Designing a minibinder against coenzyme PQQ synthesis protein D

A loop methionine, long, flexible and nonpolar, is the landmark of this site on coenzyme PQQ synthesis protein D from Bacillota. Nearby lie hydrophobic strand residues, a short helix and several charged side chains.

Target sequence: MKIKDGFLLKEIEGDCVVIPVGENLVDFNSMIVLNKTGMFLWKELGEDKSEEQLIEAVVNEYEDVDEETARRDVEEFVKILREKDLVV

Starting binder, 91 residues: MSAEELINILLQQIRNLYLKVRGSEGAEEFEELAKKSLEKLKDFVKTDPSDSEIEKAIDEELEKIKKEMGLSEDFLDVIKEMFEFFVEKVR

Backbone model:
């Protein structure tokens, strides 16, 4: 899976927000704010990756996160991305 | 789609961003300023301006919004992209 083209990740006044650009300004009507883990996973999905690859990336990036916690967080994140139609 | 329909779509996007990062205080004032700016740009485009004249007009509207609302440069950058998209679609 990979993030669709035409979205920016931008920090605005202390919040990290997903911003539609171009034609997505017309089509996308949901506001998404990301925490630090969400920002990390969003950037990882700039290239095509599996959920298992995302889980591995979280465990490698955050020393105090075990695989079970990383799996739960990744599965929840991916669910939100699919519900909002943000991935291909 | 009409210019008026596009204005309403873009105002909803800008309003949603404002409410998220600043809350409800000033949201109606911000939306009215953005609407006035988009309507001015709509009318300005009808005069068949150059690309340079359009860029200057957009920057002038962003400066007015900045002065009135005290928005960050990152927020203004988002508004600028929306104004540029609007002009591209209506010219």
């Amino acid at each position: 899976m990979k993030i669709k083209d035409g979205f920016l990740l931008k920090e605005i006044e202390g919040d990290c927000v997903v911003i539609p650009v171009g034609e997505n300004l017309v089509d996308f009507n949901s506001m998404i704010v990301l925490n630090k883990t969400g920002m990390f996973l969003w950037k990882e999905l700039g290239e095509d990756k599996s959920e298992e690859q995302l889980i591995e990336a979280v465990v490698n990036e955050y020393e105090d996160v075990d695989e079970e916690t990383a799996r739960r967080d990744v599965e929840e994140f991916v669910k939100i991305l699919r519900e909002k139609d943000l991935v291909v | 789609m009409s210019a008026e329909e596009l204005i309403n779509i873009l105002l909803q996007q800008i309003r949603n961003l404002y409410l998220k990062v600043r809350g409800s205080e000033g949201a109606e004032e911000f939306e009215e300023l953005a609407k006035k700016s988009l309507e001015k740009l709509k009318d300005f485009v009808k005069t068949d301006p150059s690309d340079s004249e359009i860029e200057k007009a957009i920057d002038e509207e962003l400066e007015k919004i900045k002065k009135e609302m005290g928005l960050s440069e990152d927020f203004l950058d988002v508004i600028k992209e929306m104004f540029e998209f609007f002009v591209e679609k209506v010219r």

The binder meets the site mainly through helices 1 and 4. All structures and effects on binding here are computed predictions, not measurements. Each mutant is made from the current lead, initially the starting binder, and residues belong to the binder unless marked as the target's.

1. With L17M/L71Q, predicted binding comes out far weaker than for the current lead. L17 on helix 1 rests against target I12, V17, I19 and M31, while loop residue L71 only grazes target E13. The mutant cannot be placed reliably on the target. Disturbed hydrophobic packing at position 17 is a plausible cause, but the edits are not separated.

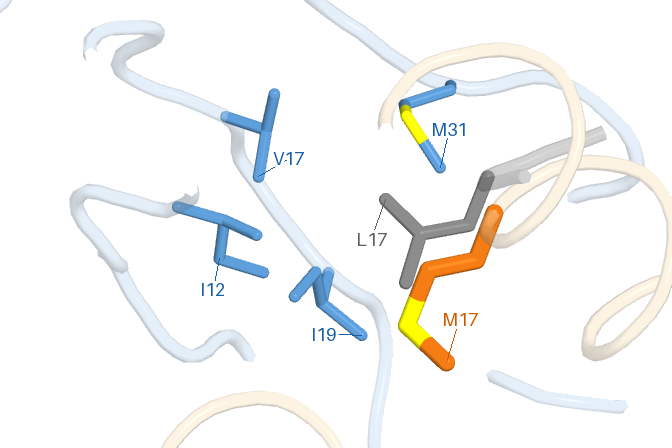
L17M, with the old side chain gray, the new one orange, and target I12, V17, I19 and M31 blue. These views use one predicted model apiece and draw its polar contacts as dashes; the description keeps to bonds found in a majority of the models.

2. Relative to the current lead, Q13N/L71F is predicted to disfavor complex formation. Q13 on helix 1 hydrogen-bonds to the backbone of target L25 and F28. Asparagine keeps the amide but is one carbon shorter, so it may fall short, although there is no dependable bound structure to check.

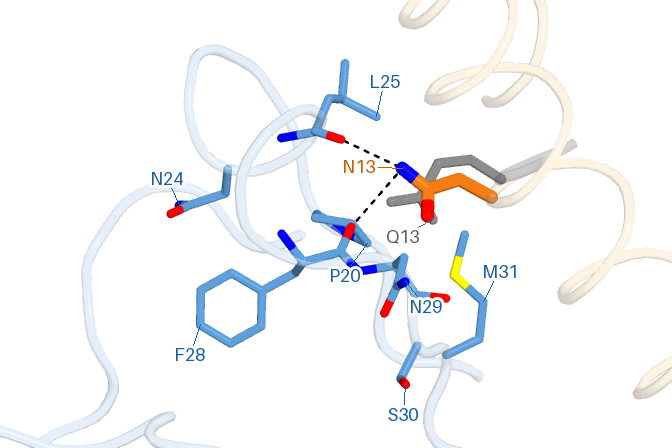
Q13N beside target L25, F28 and N29.

3. If N16M/E81R/M82L is made, the binder is expected to bind worse. Position 16 gives up light contact with target N29 and M31. On helix 4, R81 reaches target L8, but L82 only brushes target L25, where methionine packed. L17 also loses target I19. These losses may together outweigh the new contact.

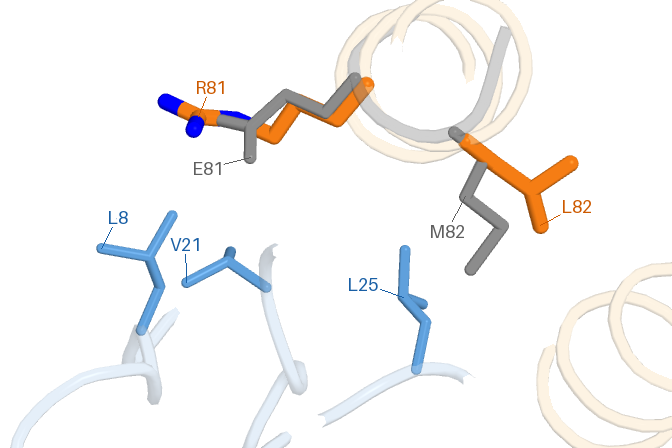
E81R and M82L with target L8, V21 and L25.

4. The modelled grip of the K89R mutant neither tightens nor loosens appreciably. Either side chain on helix 4 forms a salt bridge with target E23, which suggests that the shared positive charge matters more than shape. The edit is not kept.

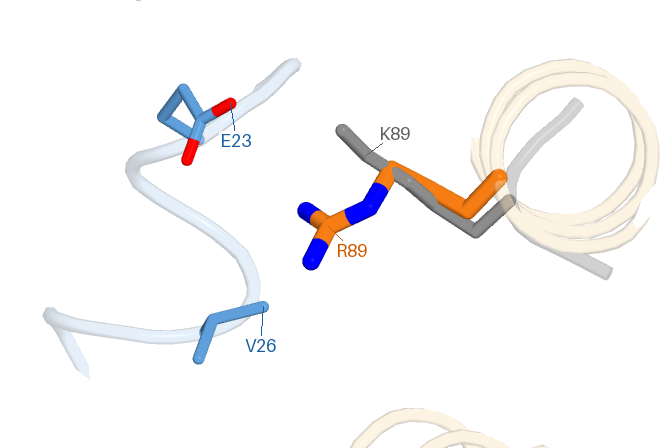
K89R near target E23 and V26.

5. Introduced into this binder, Q13A/R22K/F75S is a large predicted setback for binding. Alanine cannot make the side-chain hydrogen bonds of Q13, serine lacks the ring that F75 lays against target I12, and lysine alters the salt-bridge partner of target E13. No trustworthy complex emerges, and any of these edits could contribute.

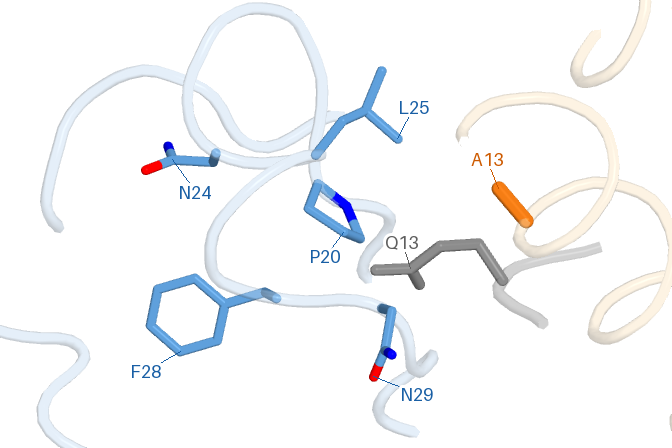
Q13A beside target L25, F28 and N29.

6. With N8D/N16Q/R22K, computed binding comes out weaker than for the current lead. Position 8 has no lasting target contact, and position 16 stays only lightly engaged. R22 packs and pairs its charge with target E13, whereas K22 hardly reaches it, and S72 loses its packing there too. Loosening around this glutamate is the likeliest explanation.

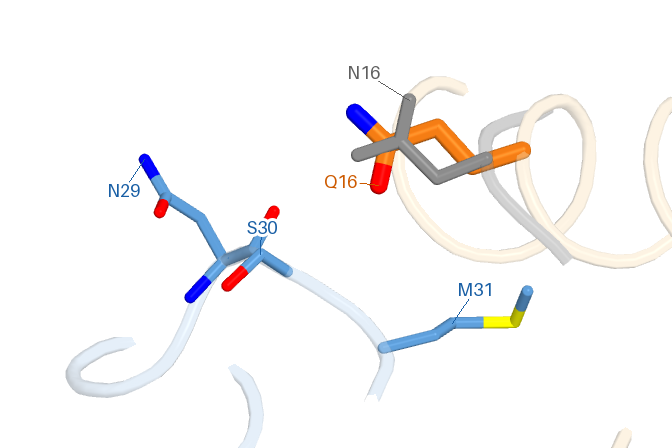
N16Q with target N29, S30 and M31.

7. Relative to the current lead, L71F seems to leave predicted complex formation unaffected, and it is not kept. Either side chain merely skims target E13, while packing lost at L17 may be offset by gains at V21 and E81. This points to Q13N as the likely liability in mutant 2.

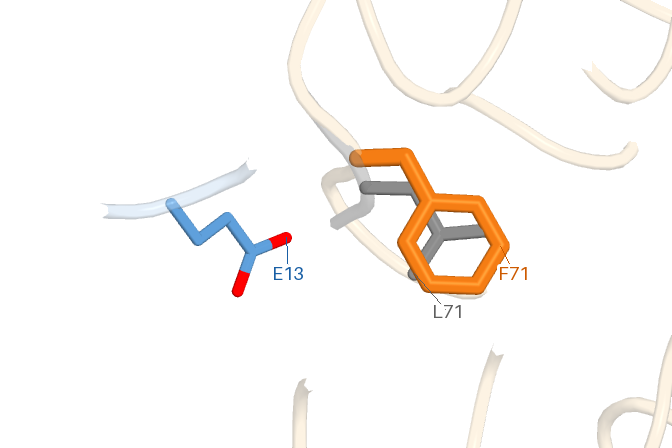
L71F near target E13.

8. If L17F/F85D is made, the binder is predicted to bind far worse. F85 on helix 4 covers target G22, E23, L25 and V26. Aspartate removes that cover and puts negative charge near a glutamate, while a ring at position 17 may crowd the target's strands. Without a reliable bound arrangement, both reasons remain inferences.

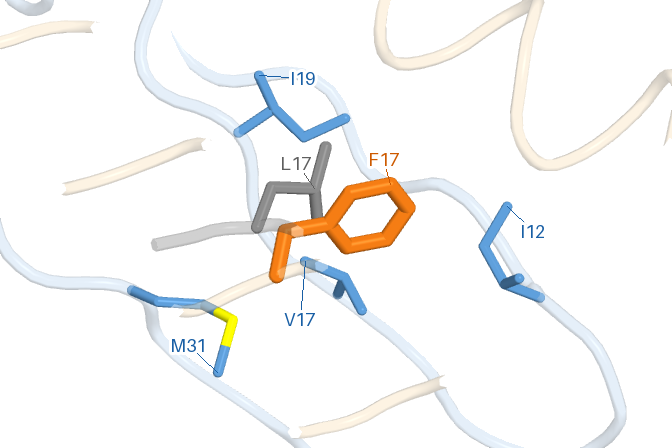
L17F with target I12, V17, I19 and M31.

9. The modelled grip of the L10K/L17M mutant loosens sharply. L10 on helix 1 lies against target L25, an unpromising neighbor for a charged lysine. As in mutant 1, no convincing complex forms, which casts suspicion on the shared L17M without isolating it.

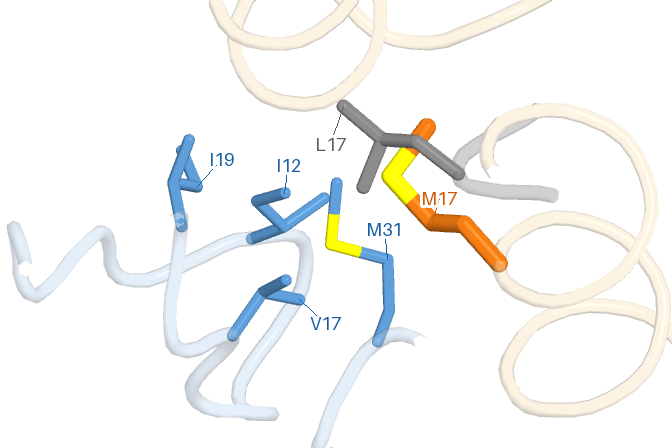
L17M facing target I12, V17, I19 and M31.

10. Introduced into this binder, F75Y/F85E is a predicted setback for binding. Y75 preserves aromatic packing against target I12. E85 still meets target L25 but gives up target G22, E23 and V26, so trading a broad ring for an acid is the more probable cause.

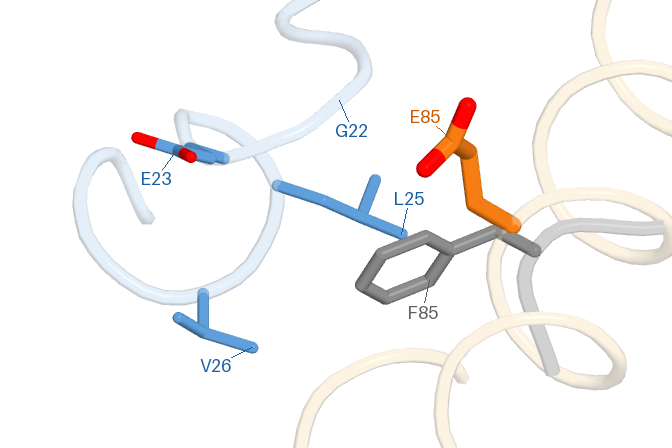
F85E with target G22, E23, L25 and V26.

11. With E81I, predicted binding comes out stronger than for the current lead. The glutamate on helix 4 grazes target V21, and isoleucine lightly touches target L8 as well. Removing a charge beside these nonpolar residues may help, as may new contacts from Q13 to target N29 and from K20 to the backbone of target M31. This mutant becomes the current lead.

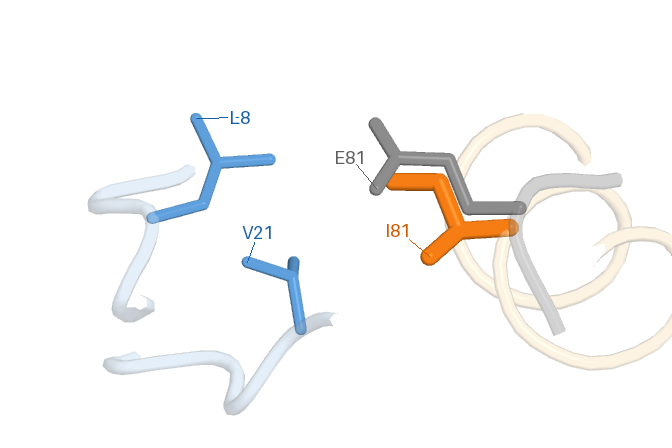
E81I beside target L8 and V21.

12. Relative to the current lead, L6D is predicted to strongly disfavor complex formation. Both residues make only marginal contact with target V26, so the contacts do not explain the result. Aspartate may instead destabilize helix 1 or its packing within the binder.

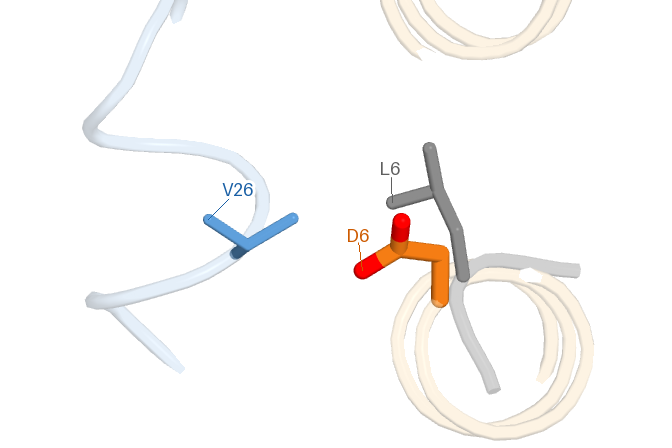
L6D near target V26.

13. If D74E is made, the binder is expected to bind about equally well. The longer acid on helix 4 still lies against target K10 and I12 but loses the salt bridge to that lysine. This particular bridge therefore seems dispensable. The current lead keeps D74.

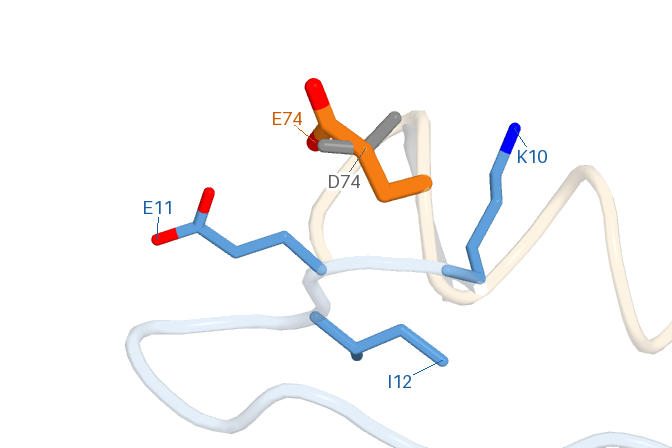
D74E with target K10, E11 and I12.

14. The modelled grip of the N16Q/F85W/V90T mutant tightens. W85 covers target G22, E23, L25 and V26 as phenylalanine did, but with a larger ring. Q16 loses the hydrogen bond that N16 makes in the current lead to the backbone of target N29, and position 90 has no steady contact. Tryptophan is a plausible source of the gain, though not isolated. All three edits carry forward.

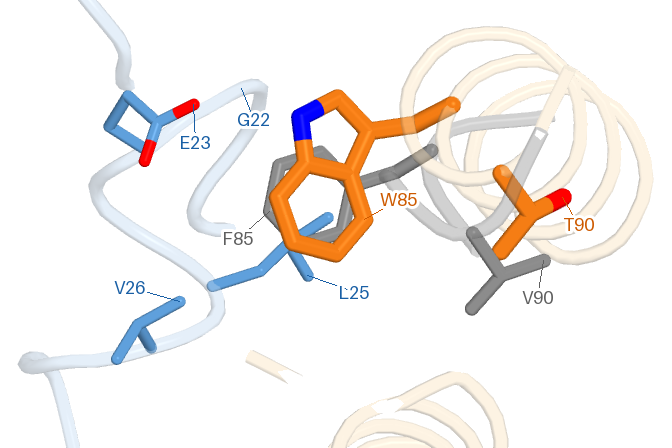
F85W and V90T, shown with target G22, E23, L25 and V26.

15. Introduced into this binder, I9L is a large predicted setback for binding. I9 on helix 1 contacts target V26, and leucine adds target L25. However, Q13 loses its hydrogen bond to target L25 and its packing against target L25 and M31. The different branching may displace this neighbor one helical turn away, at a cost that added contacts do not repay.

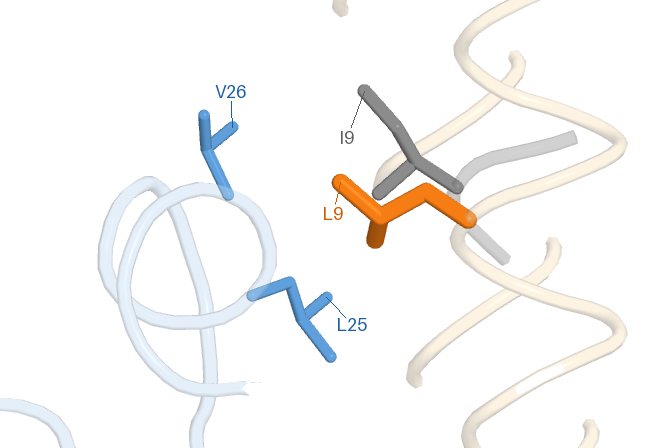
I9L beside target L25 and V26.

16. With Q13H/K20I, computed binding comes out stronger than for the current lead. H13 preserves the hydrogen bonds to the backbone of target L25 and F28 and adds packing against target N29. Where K20 made only glancing contact, I20 settles against target D15, V17, M31 and V33, a largely nonpolar patch that should suit it. Q16 also gains a hydrogen bond to the backbone of target M31. Either edit may be responsible, and both carry forward.

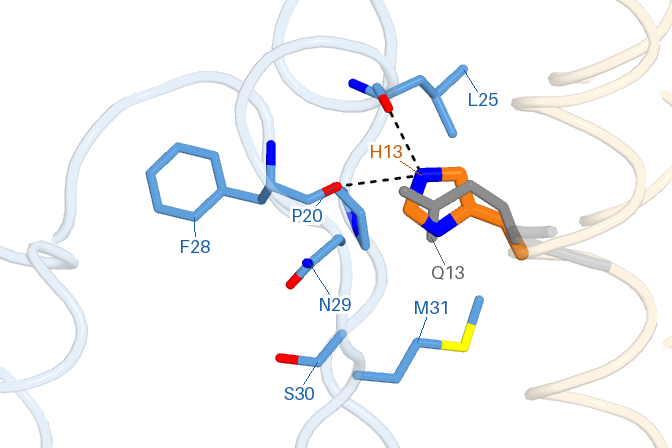
Q13H with target L25, F28, N29 and M31.

17. Relative to the current lead, H13L/I81V is predicted to disfavor complex formation. L13 packs broadly against target P20, L25, N29, S30 and M31, but its side chain cannot hydrogen-bond. V81 still meets target V21. The lost polar bonds seem the likelier cause, though the smaller valine may contribute.

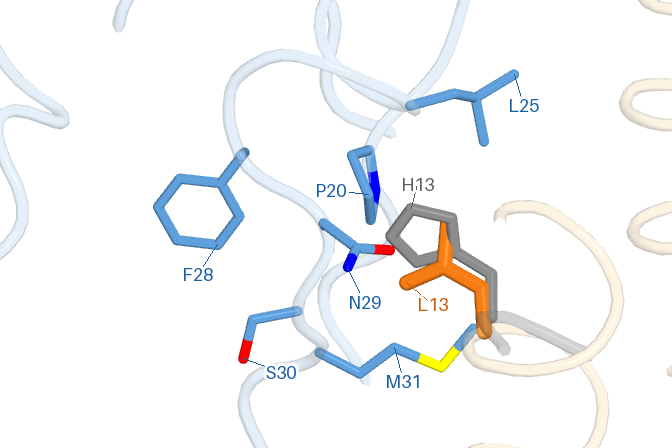
H13L with target P20, L25, F28, N29, S30 and M31.

18. If H13R/I20V/F75T is made, the binder is expected to bind far worse. R13 bonds to the backbone of target L25, V26 and F28 but loses target M31. V20 retains only target V33, T75 scarcely reaches target I12, and L17 loses target I12 and V17. Backbone hydrogen bonds apparently cannot make up for so much lost hydrophobic packing.

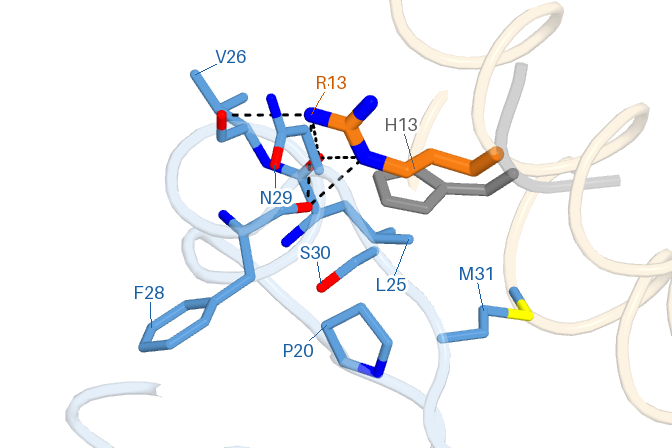
H13R beside target L25, V26, F28 and N29.

The best design overall is mutant 16, which carries Q13H/N16Q/K20I/E81I/F85W/V90T and is predicted to bind far better than the start.

Final sequence: MSAEELINILLQHIRQLYLIVRGSEGAEEFEELAKKSLEKLKDFVKTDPSDSEIEKAIDEELEKIKKEMGLSEDFLDVIKIMFEWFVEKTR

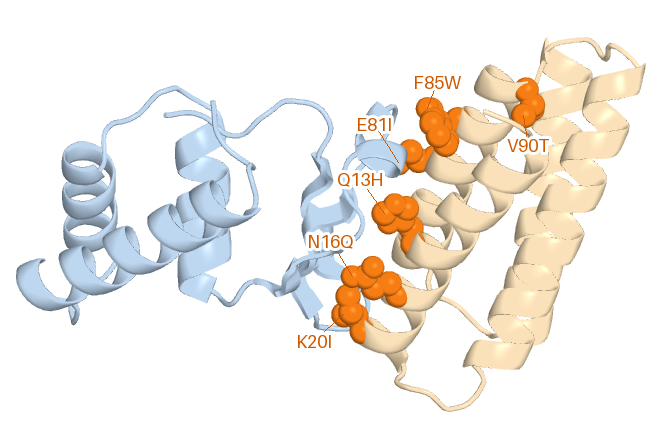
The final complex, with the target pale blue, the binder pale orange, and side chains that differ from the start as orange spheres.

The predictions favor a binder that combines close hydrophobic packing with hydrogen bonds to the target's backbone. Position 13 suits histidine or glutamine, able to reach the backbone of target L25 and F28. Leucine at 17, isoleucine at 20 and an aromatic ring at 75 cover the patch around target I12, V17 and M31. A large aromatic at 85 joins L10 and M82 around target L25, and isoleucine is preferred to glutamate at 81. Complementary charges complete the interface: R22 faces target E13, acids at 74 and 77 face target K10, and lysine or arginine at 89 faces target E23.

The clearest things to avoid are aspartate at 6 and leucine at 9, each costly alone. Less certainly, because the edits come in groups, the predictions disfavor acids at 85, lysine at 10 or 22, methionine or phenylalanine at 17, small side chains at 75, and short or nonpolar ones at 13.